# Designing a nanobody against L-rhamnose mutarotase

The target was an L-rhamnose mutarotase from Actinomycetes, an enzyme that interconverts the α and β forms of the sugar L-rhamnose.

Target sequence: MKNHAFTIRLKDEAAAEKYIALHREVWPEIVGPGGALDTIGVRKLQIFHIDPLTLFMYVEAEDHFEPVRDFLRANDLHPRVQEWDDMMHADGGLLERHPGNDGKLNWAPMRRIHHVDFTGVLPDLEDE

The binder was a nanobody of 112 residues, numbered sequentially along its chain rather than by an antibody convention.

Starting sequence: EVQLVESGGGLVQAGGSLRLSCVASGIIPDDAILAWYRQPPGNERDWVATIYRRPTFYADSVKGRFTVSRDNAKNTLYLQMNSLEPEDTATYYCWDSDRRIWGQGTLVTVSS

Structure prediction before any mutation:
Amino acid sequence: MKNHAFTIRLKDEAAAEKYIALHREVWPEIVGPGGALDTIGVRKLQIFHIDPLTLFMYVEAEDHFEPVRDFLRANDLHPRVQEWDDMMHADGGLLERHPGNDGKLNWAPMRRIHHVDFTGVLPDLEDE
Amino acid sequence: EVQLVESGGGLVQAGGSLRLSCVASGIIPDDAILAWYRQPPGNERDWVATIYRRPTFYADSVKGRFTVSRDNAKNTLYLQMNSLEPEDTATYYCWDSDRRIWGQGTLVTVSS
């Protein structure tokens, strides 16, 4: 299991309102069991909004998951996934596009500078 | 240069079954995204099914009737089509998403 963090900006406050509203009920083809995120190996995904226009995305995923490759390739799994991506990232979409990011992930990766993990799993008696 | 070649199309009565094959001329990675599309006569090409590491996605019109699978040792993608209906009549294409290449297609005709 690996952790990933990303940041991106919304275009304006109207886009922020729409973005938040859309995320109250994300399409099953994306977030449902057997949907795109599950399929590419995402296990947890959280998006946080920092006023006025900043988003932070935290991802926990299986070890084979490569964020740039697999988020982009997810668009090829189901037409609805590409439709959602276009609403977010295309020209006229809700999120700022950065020049020179064509064919690349629009979310900016963040470098982790510190990590502490106190979580543990009790021994499974069957593993004994 | 990788090429995709579909086969297994033909004429079948409604309620029948066919299995389509798509053979690649080169190695297809285990994590390749492969898909079936179909083009009904006089219409645009429609998505049918996608397979990633496991069979993952089906168009609503084919769910429960069609099954996609792959055999990596043979570089082959399959589409098992059951309970065929006349509206399934189309040219069926396989698609390699990472290489962005189409096969030449195989015609399926379903008679009433």
């Amino acid at each position: 299991m690996k952790n990933h963090a990303f940041t991106i900006r919304l275009k304006d406050e109207a886009a922020a309102e729409k973005y938040i509203a859309l995320h109250r009920e994300v399409w099953p083809e994306i977030v449902g069991p057997g949907g795109a995120l599950d399929t590419i190996g995402v296990r947890k995904l959280q998006i946080f909004h920092i006023d006025p226009l900043t988003l932070f995305m935290y991802v926990e995923a299986e070890d084979h998951f490569e964020p740039v490759r697999d988020f982009l390739r997810a668009n090829d799994l189901h037409p609805r996934v590409q439709e959602w991506d276009d609403m977010m990232h295309a020209d006229g979409g809700l999120l700022e596009r950065h020049p020179g990011n064509d064919g690349k992930l629009n979310w900016a990766p963040m470098r982790r500078i510190h990590h502490v993990d106190f979580t543990g799993v009790l021994p499974d008696l069957e593993d004994e | 240069e990788v090429q995709l070649v579909e086969s297994g199309g033909g004429l079948v009565q409604a309620g029948g079954s066919l299995r389509l094959s798509c053979v690649a001329s080169g190695i297809i990675p285990d994590d390749a995204i492969l898909a079936w599309y179909r083009q009904p006569p006089g219409n645009e090409r429609d998505w049918v099914a996608t397979i990633y590491r496991r069979p993952t996605f089906y168009a609503d019109s084919v769910k429960g009737r069609f099954t996609v699978s792959r055999d990596n040792a043979k570089n082959t993608l399959y589409l098992q089509m059951n309970s065929l209906e006349p509206e399934d009549t189309a040219t069926y294409y396989c698609w390699d998403s990472d290489r962005r290449i189409w096969g030449q297609g195989t015609l399926v005709t379903v008679s009433s």

The site spanned two stretches of the target. One included the loop residues G34 and G35 and the helical residues A36, D38 and T39. The other included R73, D76, L77 and P79 in helices and H78 in a loop.

All structures and outcomes here were computed, and experiments might show different effects on binding. Each trial made one replacement in the best design so far, called the template.

## Trial 1: R53G

With R53G in CDR2, the nanobody was predicted to bind far better. The arginine had placed its positive charge near the target's R69, whereas glycine made no lasting contact. Relief of that repulsion probably explained the gain, although glycine's backbone freedom may have contributed. The improvement came despite the loss of a salt bridge between binder D31 and target R73. This variant became the template.

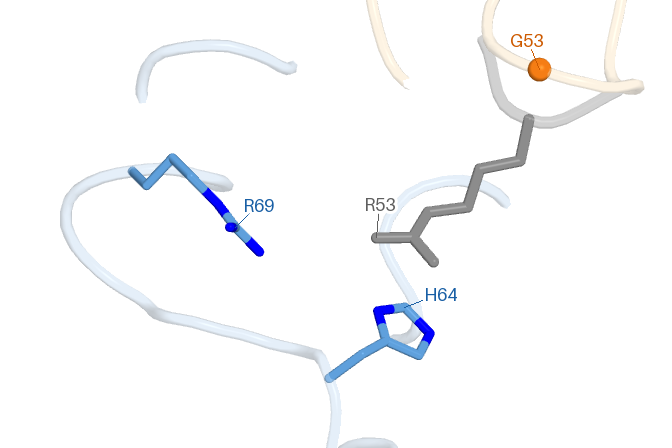
R53G near target H64 and R69, with the old side chain in gray, the new one in orange and target residues in blue. Dashes in these pictures mark polar contacts in a single prediction; the text counts only contacts that most of the models share.

## Trial 2: P55Y

The CDR2 replacement P55Y strengthened the modelled interaction. Proline had touched only target T39. Tyrosine kept that contact, extended across G34 and D38, and formed a hydrogen bond with D38, so broader coverage was a likely source of the gain. Elsewhere, binder F57 gained contact with target H78 and binder S97 a hydrogen bond to target D76, while binder Y52 lost its hydrogen bond to target R73. The replacement was carried forward.

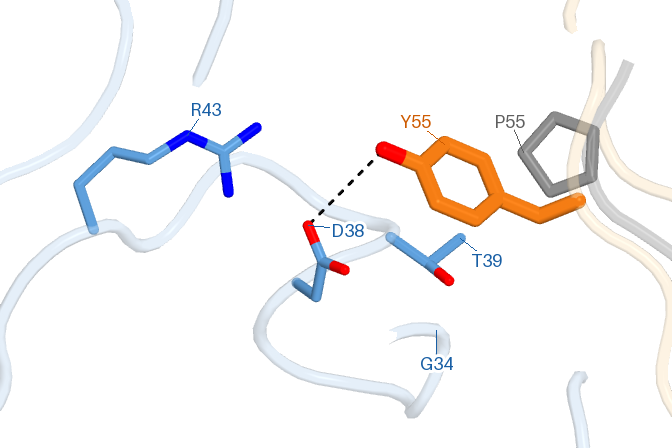
P55Y with target G34, D38, T39 and R43.

## Trial 3: A32S

A32S, in CDR1, left the ranking about the same. Alanine and serine both merely grazed target R73, and the added hydroxyl found no partner on the target. The template kept A32.

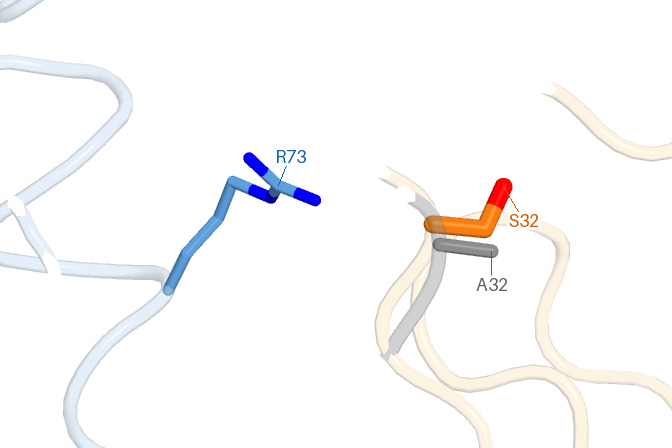
A32S beside target R73.

## Trial 4: D98K

The variant carrying D98K in CDR3 was predicted to bind far worse. The aspartate had formed a salt bridge with target R73; with lysine, the complex could not be modelled reliably. Reversing the charge presumably turned attraction into repulsion, and D98 stayed.

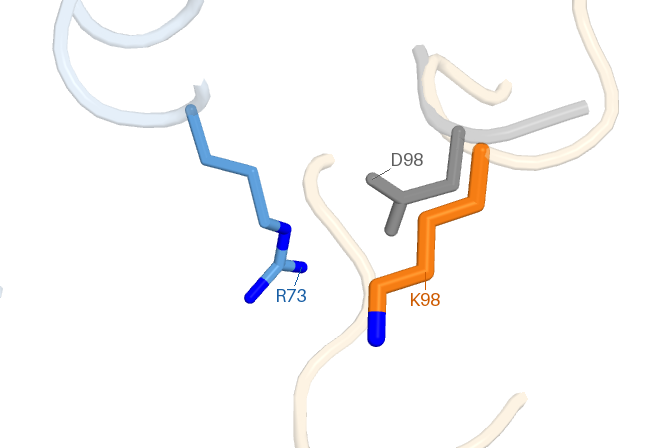
D98K near target R73, with the variant superimposed on the template's pose.

## Trial 5: S97N

S97N, also in CDR3, weakened the modelled interaction. Like serine, asparagine lay against target D76 and formed a hydrogen bond with it, but binder I33 lost its own contact with D76. The longer side chain may have disturbed the fit around it. Serine was retained.

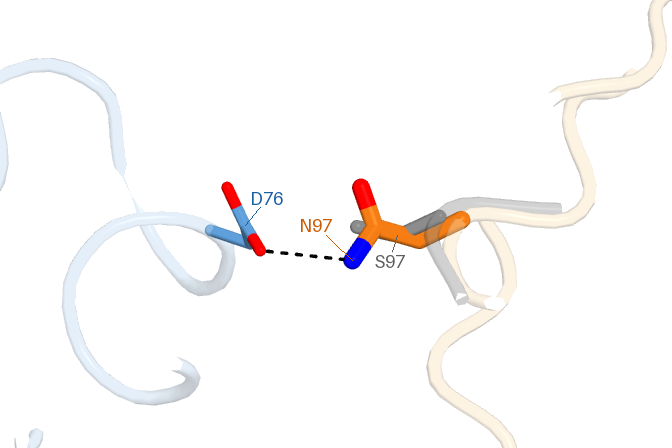
S97N beside target D76.

## Trial 6: I33E

After I33E in CDR1, the design ranked far worse. Isoleucine had nestled against target R73, D76 and L77, while the glutamate variant had no dependable docking arrangement. Although R73 offered an opposite charge, a carboxylate was probably ill suited to a snug position beside acidic D76 and nonpolar L77. The template was unchanged.

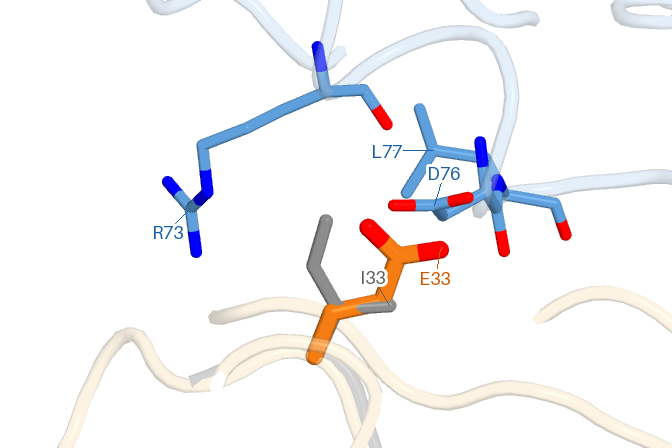
I33E with target R73, D76 and L77, the variant overlaid on the template's pose.

## Trial 7: S97W

The modelled interaction became far weaker with S97W. Serine had supplied a close contact and a hydrogen bond to target D76, but the tryptophan variant could not be placed with confidence. Together with the asparagine result, this suggested little room for a larger side chain. S97 remained.

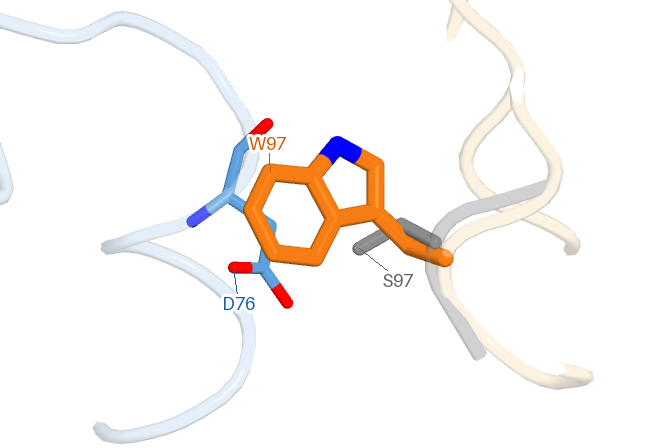
S97W near target D76, shown in the template's pose.

## Trial 8: D98L

D98L ranked worse than the template. Leucine could not reproduce the salt bridge to target R73 and made no persistent contact. Binder D31 regained its bridge to R73, apparently without making up the loss. Removing the negative charge thus cost less than reversing it, as expected for an electrostatic role, and aspartate was kept.

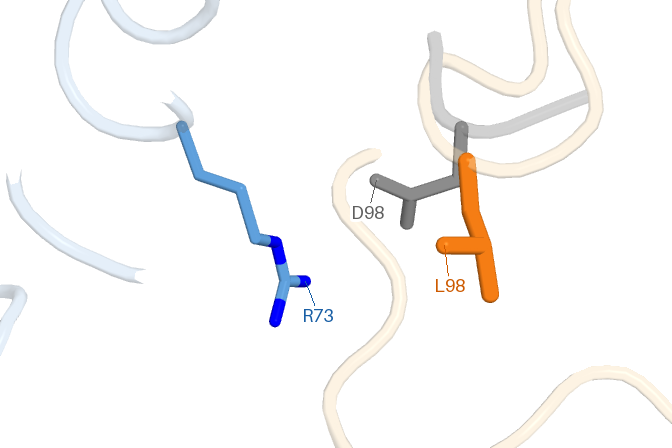
D98L beside target R73.

## Trial 9: Y52V

Y52V in CDR2 made little difference to predicted binding. Valine touched target T39 and L77 just as tyrosine had, though binder I33 lost contact with target D76. An aromatic ring therefore seemed unnecessary here, but valine offered no advantage and was not adopted.

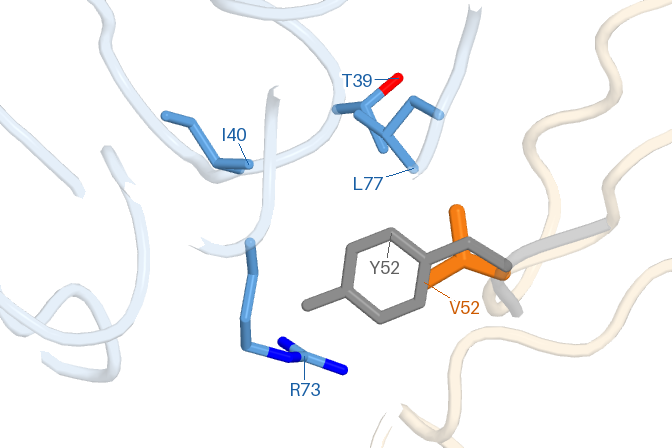
Y52V with target T39, I40, R73 and L77.

## Trial 10: R100K

With R100K in CDR3, the modelled interaction was about as strong as before. Arginine had formed a salt bridge with target D76, which lysine only brushed. That bridge may have contributed little, or the retained positive charge may have sufficed. The template kept R100.

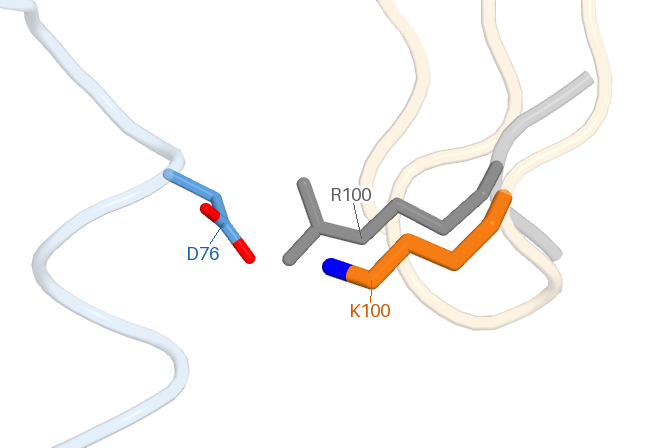
R100K beside target D76.

## Trial 11: I33W

I33W was predicted to bind far worse. In place of isoleucine's contacts with target R73, D76 and L77, no credible arrangement of the complex emerged. Tryptophan is hydrophobic but much bulkier, so this result and the glutamate one suggested that both size and nonpolar character mattered. I33 stayed.

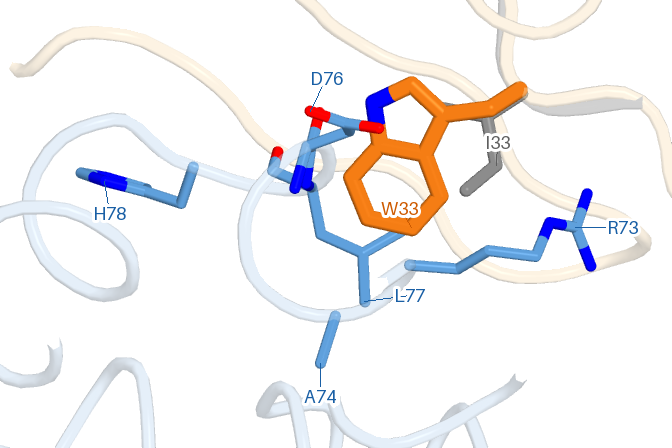
I33W with target R73, A74, D76, L77 and H78, the variant superimposed on the template's pose.

## Trial 12: Y55F

Y55F ranked about level with the template. Phenylalanine preserved the contacts with target G34, D38 and T39 but, lacking a hydroxyl, lost the hydrogen bond to D38. This implied that the benefit of P55Y owed more to the ring than to that bond. Tyrosine was retained.

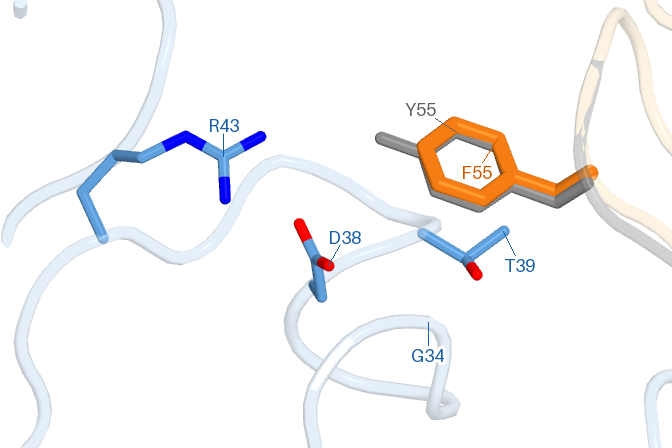
Y55F with target G34, D38, T39 and R43.

## Trial 13: Y52L

The replacement Y52L was predicted to bind better. Leucine touched target T39 and L77, as tyrosine had, so the contacts alone did not explain the gain. Being longer than valine and less bulky than tyrosine, it may have filled the space more closely than either. This variant became the template.

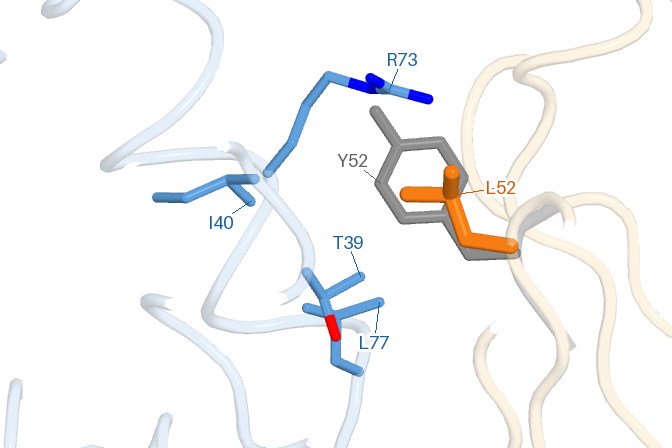
Y52L with target T39, I40, R73 and L77.

## Trial 14: F57L

F57L in CDR2 made the modelled interaction far weaker. The phenylalanine ring had spanned both stretches of the site, touching target G35, A36, T39, L77 and H78. Leucine reached only L77 and H78. Binder Y55 also lost contact with target G34, and binder R54 came near the like charge of target R43. The broad ring appeared to support this whole part of the interface, and it was kept.

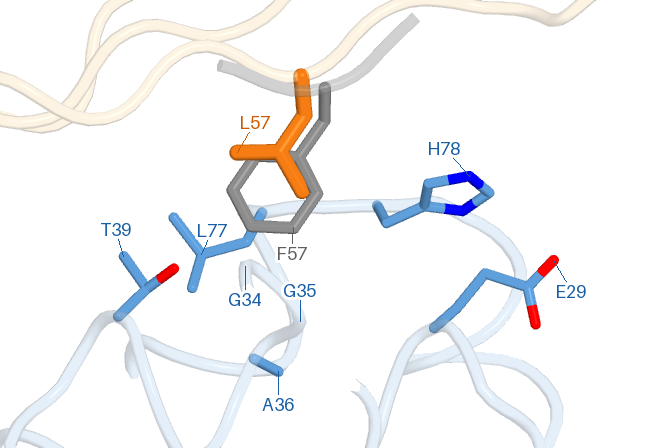
F57L with target E29, G34, G35, A36, T39, L77 and H78.

## Trial 15: L52F

With L52F, the design ranked far worse. Phenylalanine still touched target T39 and L77, so the contacts again gave no explanation. Both aromatic residues tried here fared worse than leucine, which suggested that a rigid ring fitted the space less well. L52 remained.

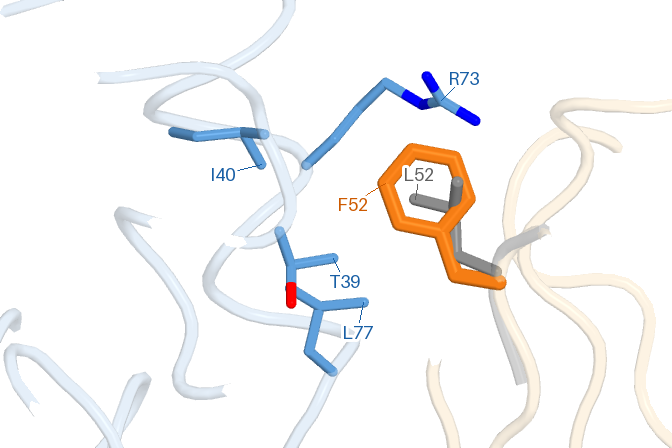
L52F with target T39, I40, R73 and L77.

## Trial 16: Y58H

Predicted binding was essentially unchanged by Y58H in CDR2. Tyrosine and histidine each made only glancing contact with target H78, consistent with a position at the rim of the interface. The template kept Y58.

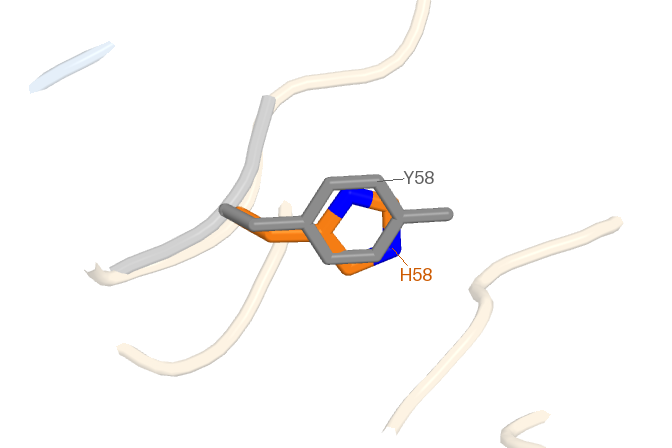
Y58H, with no target residue close enough to be drawn.

## Trial 17: F57S

F57S was predicted to bind worse. Serine gave up the ring's broad contacts and instead formed a hydrogen bond to the backbone of target L77. Binder T50 lost its bond to that backbone, while binder Y55 gained one and came to rest against L77, losing its contact with target G34 and its bond to D38. This rearrangement may explain why serine cost less than leucine, but neither matched phenylalanine, which stayed.

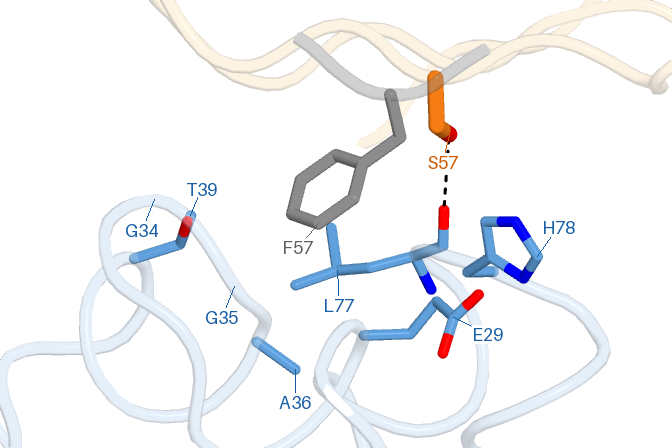
F57S with target E29, G34, G35, A36, T39, L77 and H78.

## The final design

The best design came from trial 13 and carried R53G, P55Y and Y52L, all in CDR2. It ranked far better than the starting nanobody, and its interface was predicted with confidence.

Final sequence: EVQLVESGGGLVQAGGSLRLSCVASGIIPDDAILAWYRQPPGNERDWVATILGRYTFYADSVKGRFTVSRDNAKNTLYLQMNSLEPEDTATYYCWDSDRRIWGQGTLVTVSS

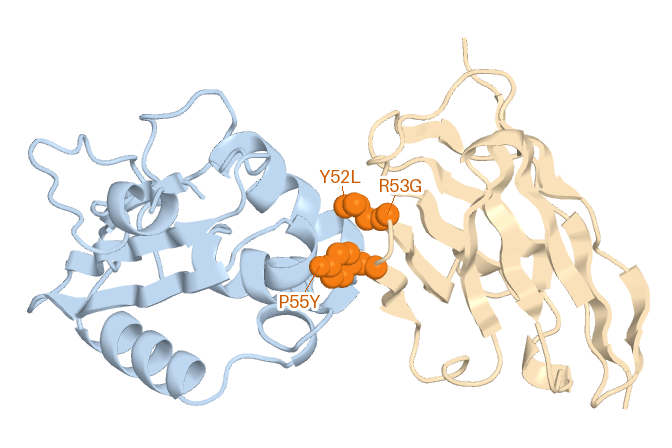
The final complex, with the target in pale blue, the binder in pale orange and side chains that differ from the start as orange spheres.

## What this target wants from a binder

The predictions favored a close, largely nonpolar fit around target T39 and L77. On the binder, this meant medium-sized aliphatic side chains at I33 and L52, a broad ring at F57, and tyrosine or phenylalanine at position 55 to cover target G34, D38 and T39. Binder T50 bonded to the backbone of target L77, and framework W47 covered target H78 and P79, though neither was varied.

At the polar part of the site, the predictions favored an acidic residue at binder position 98, opposite target R73, and a small hydrogen-bonding serine at position 97, against target D76. Binder positions 32, 58 and 100 tolerated the modest replacements tried.

The predictions argued against positive charge at binder positions 53 and 98, which faced target arginines, and against charge or bulk at 33. They also disfavored larger side chains at 97, aromatic rings at 52 and loss of the ring at 57.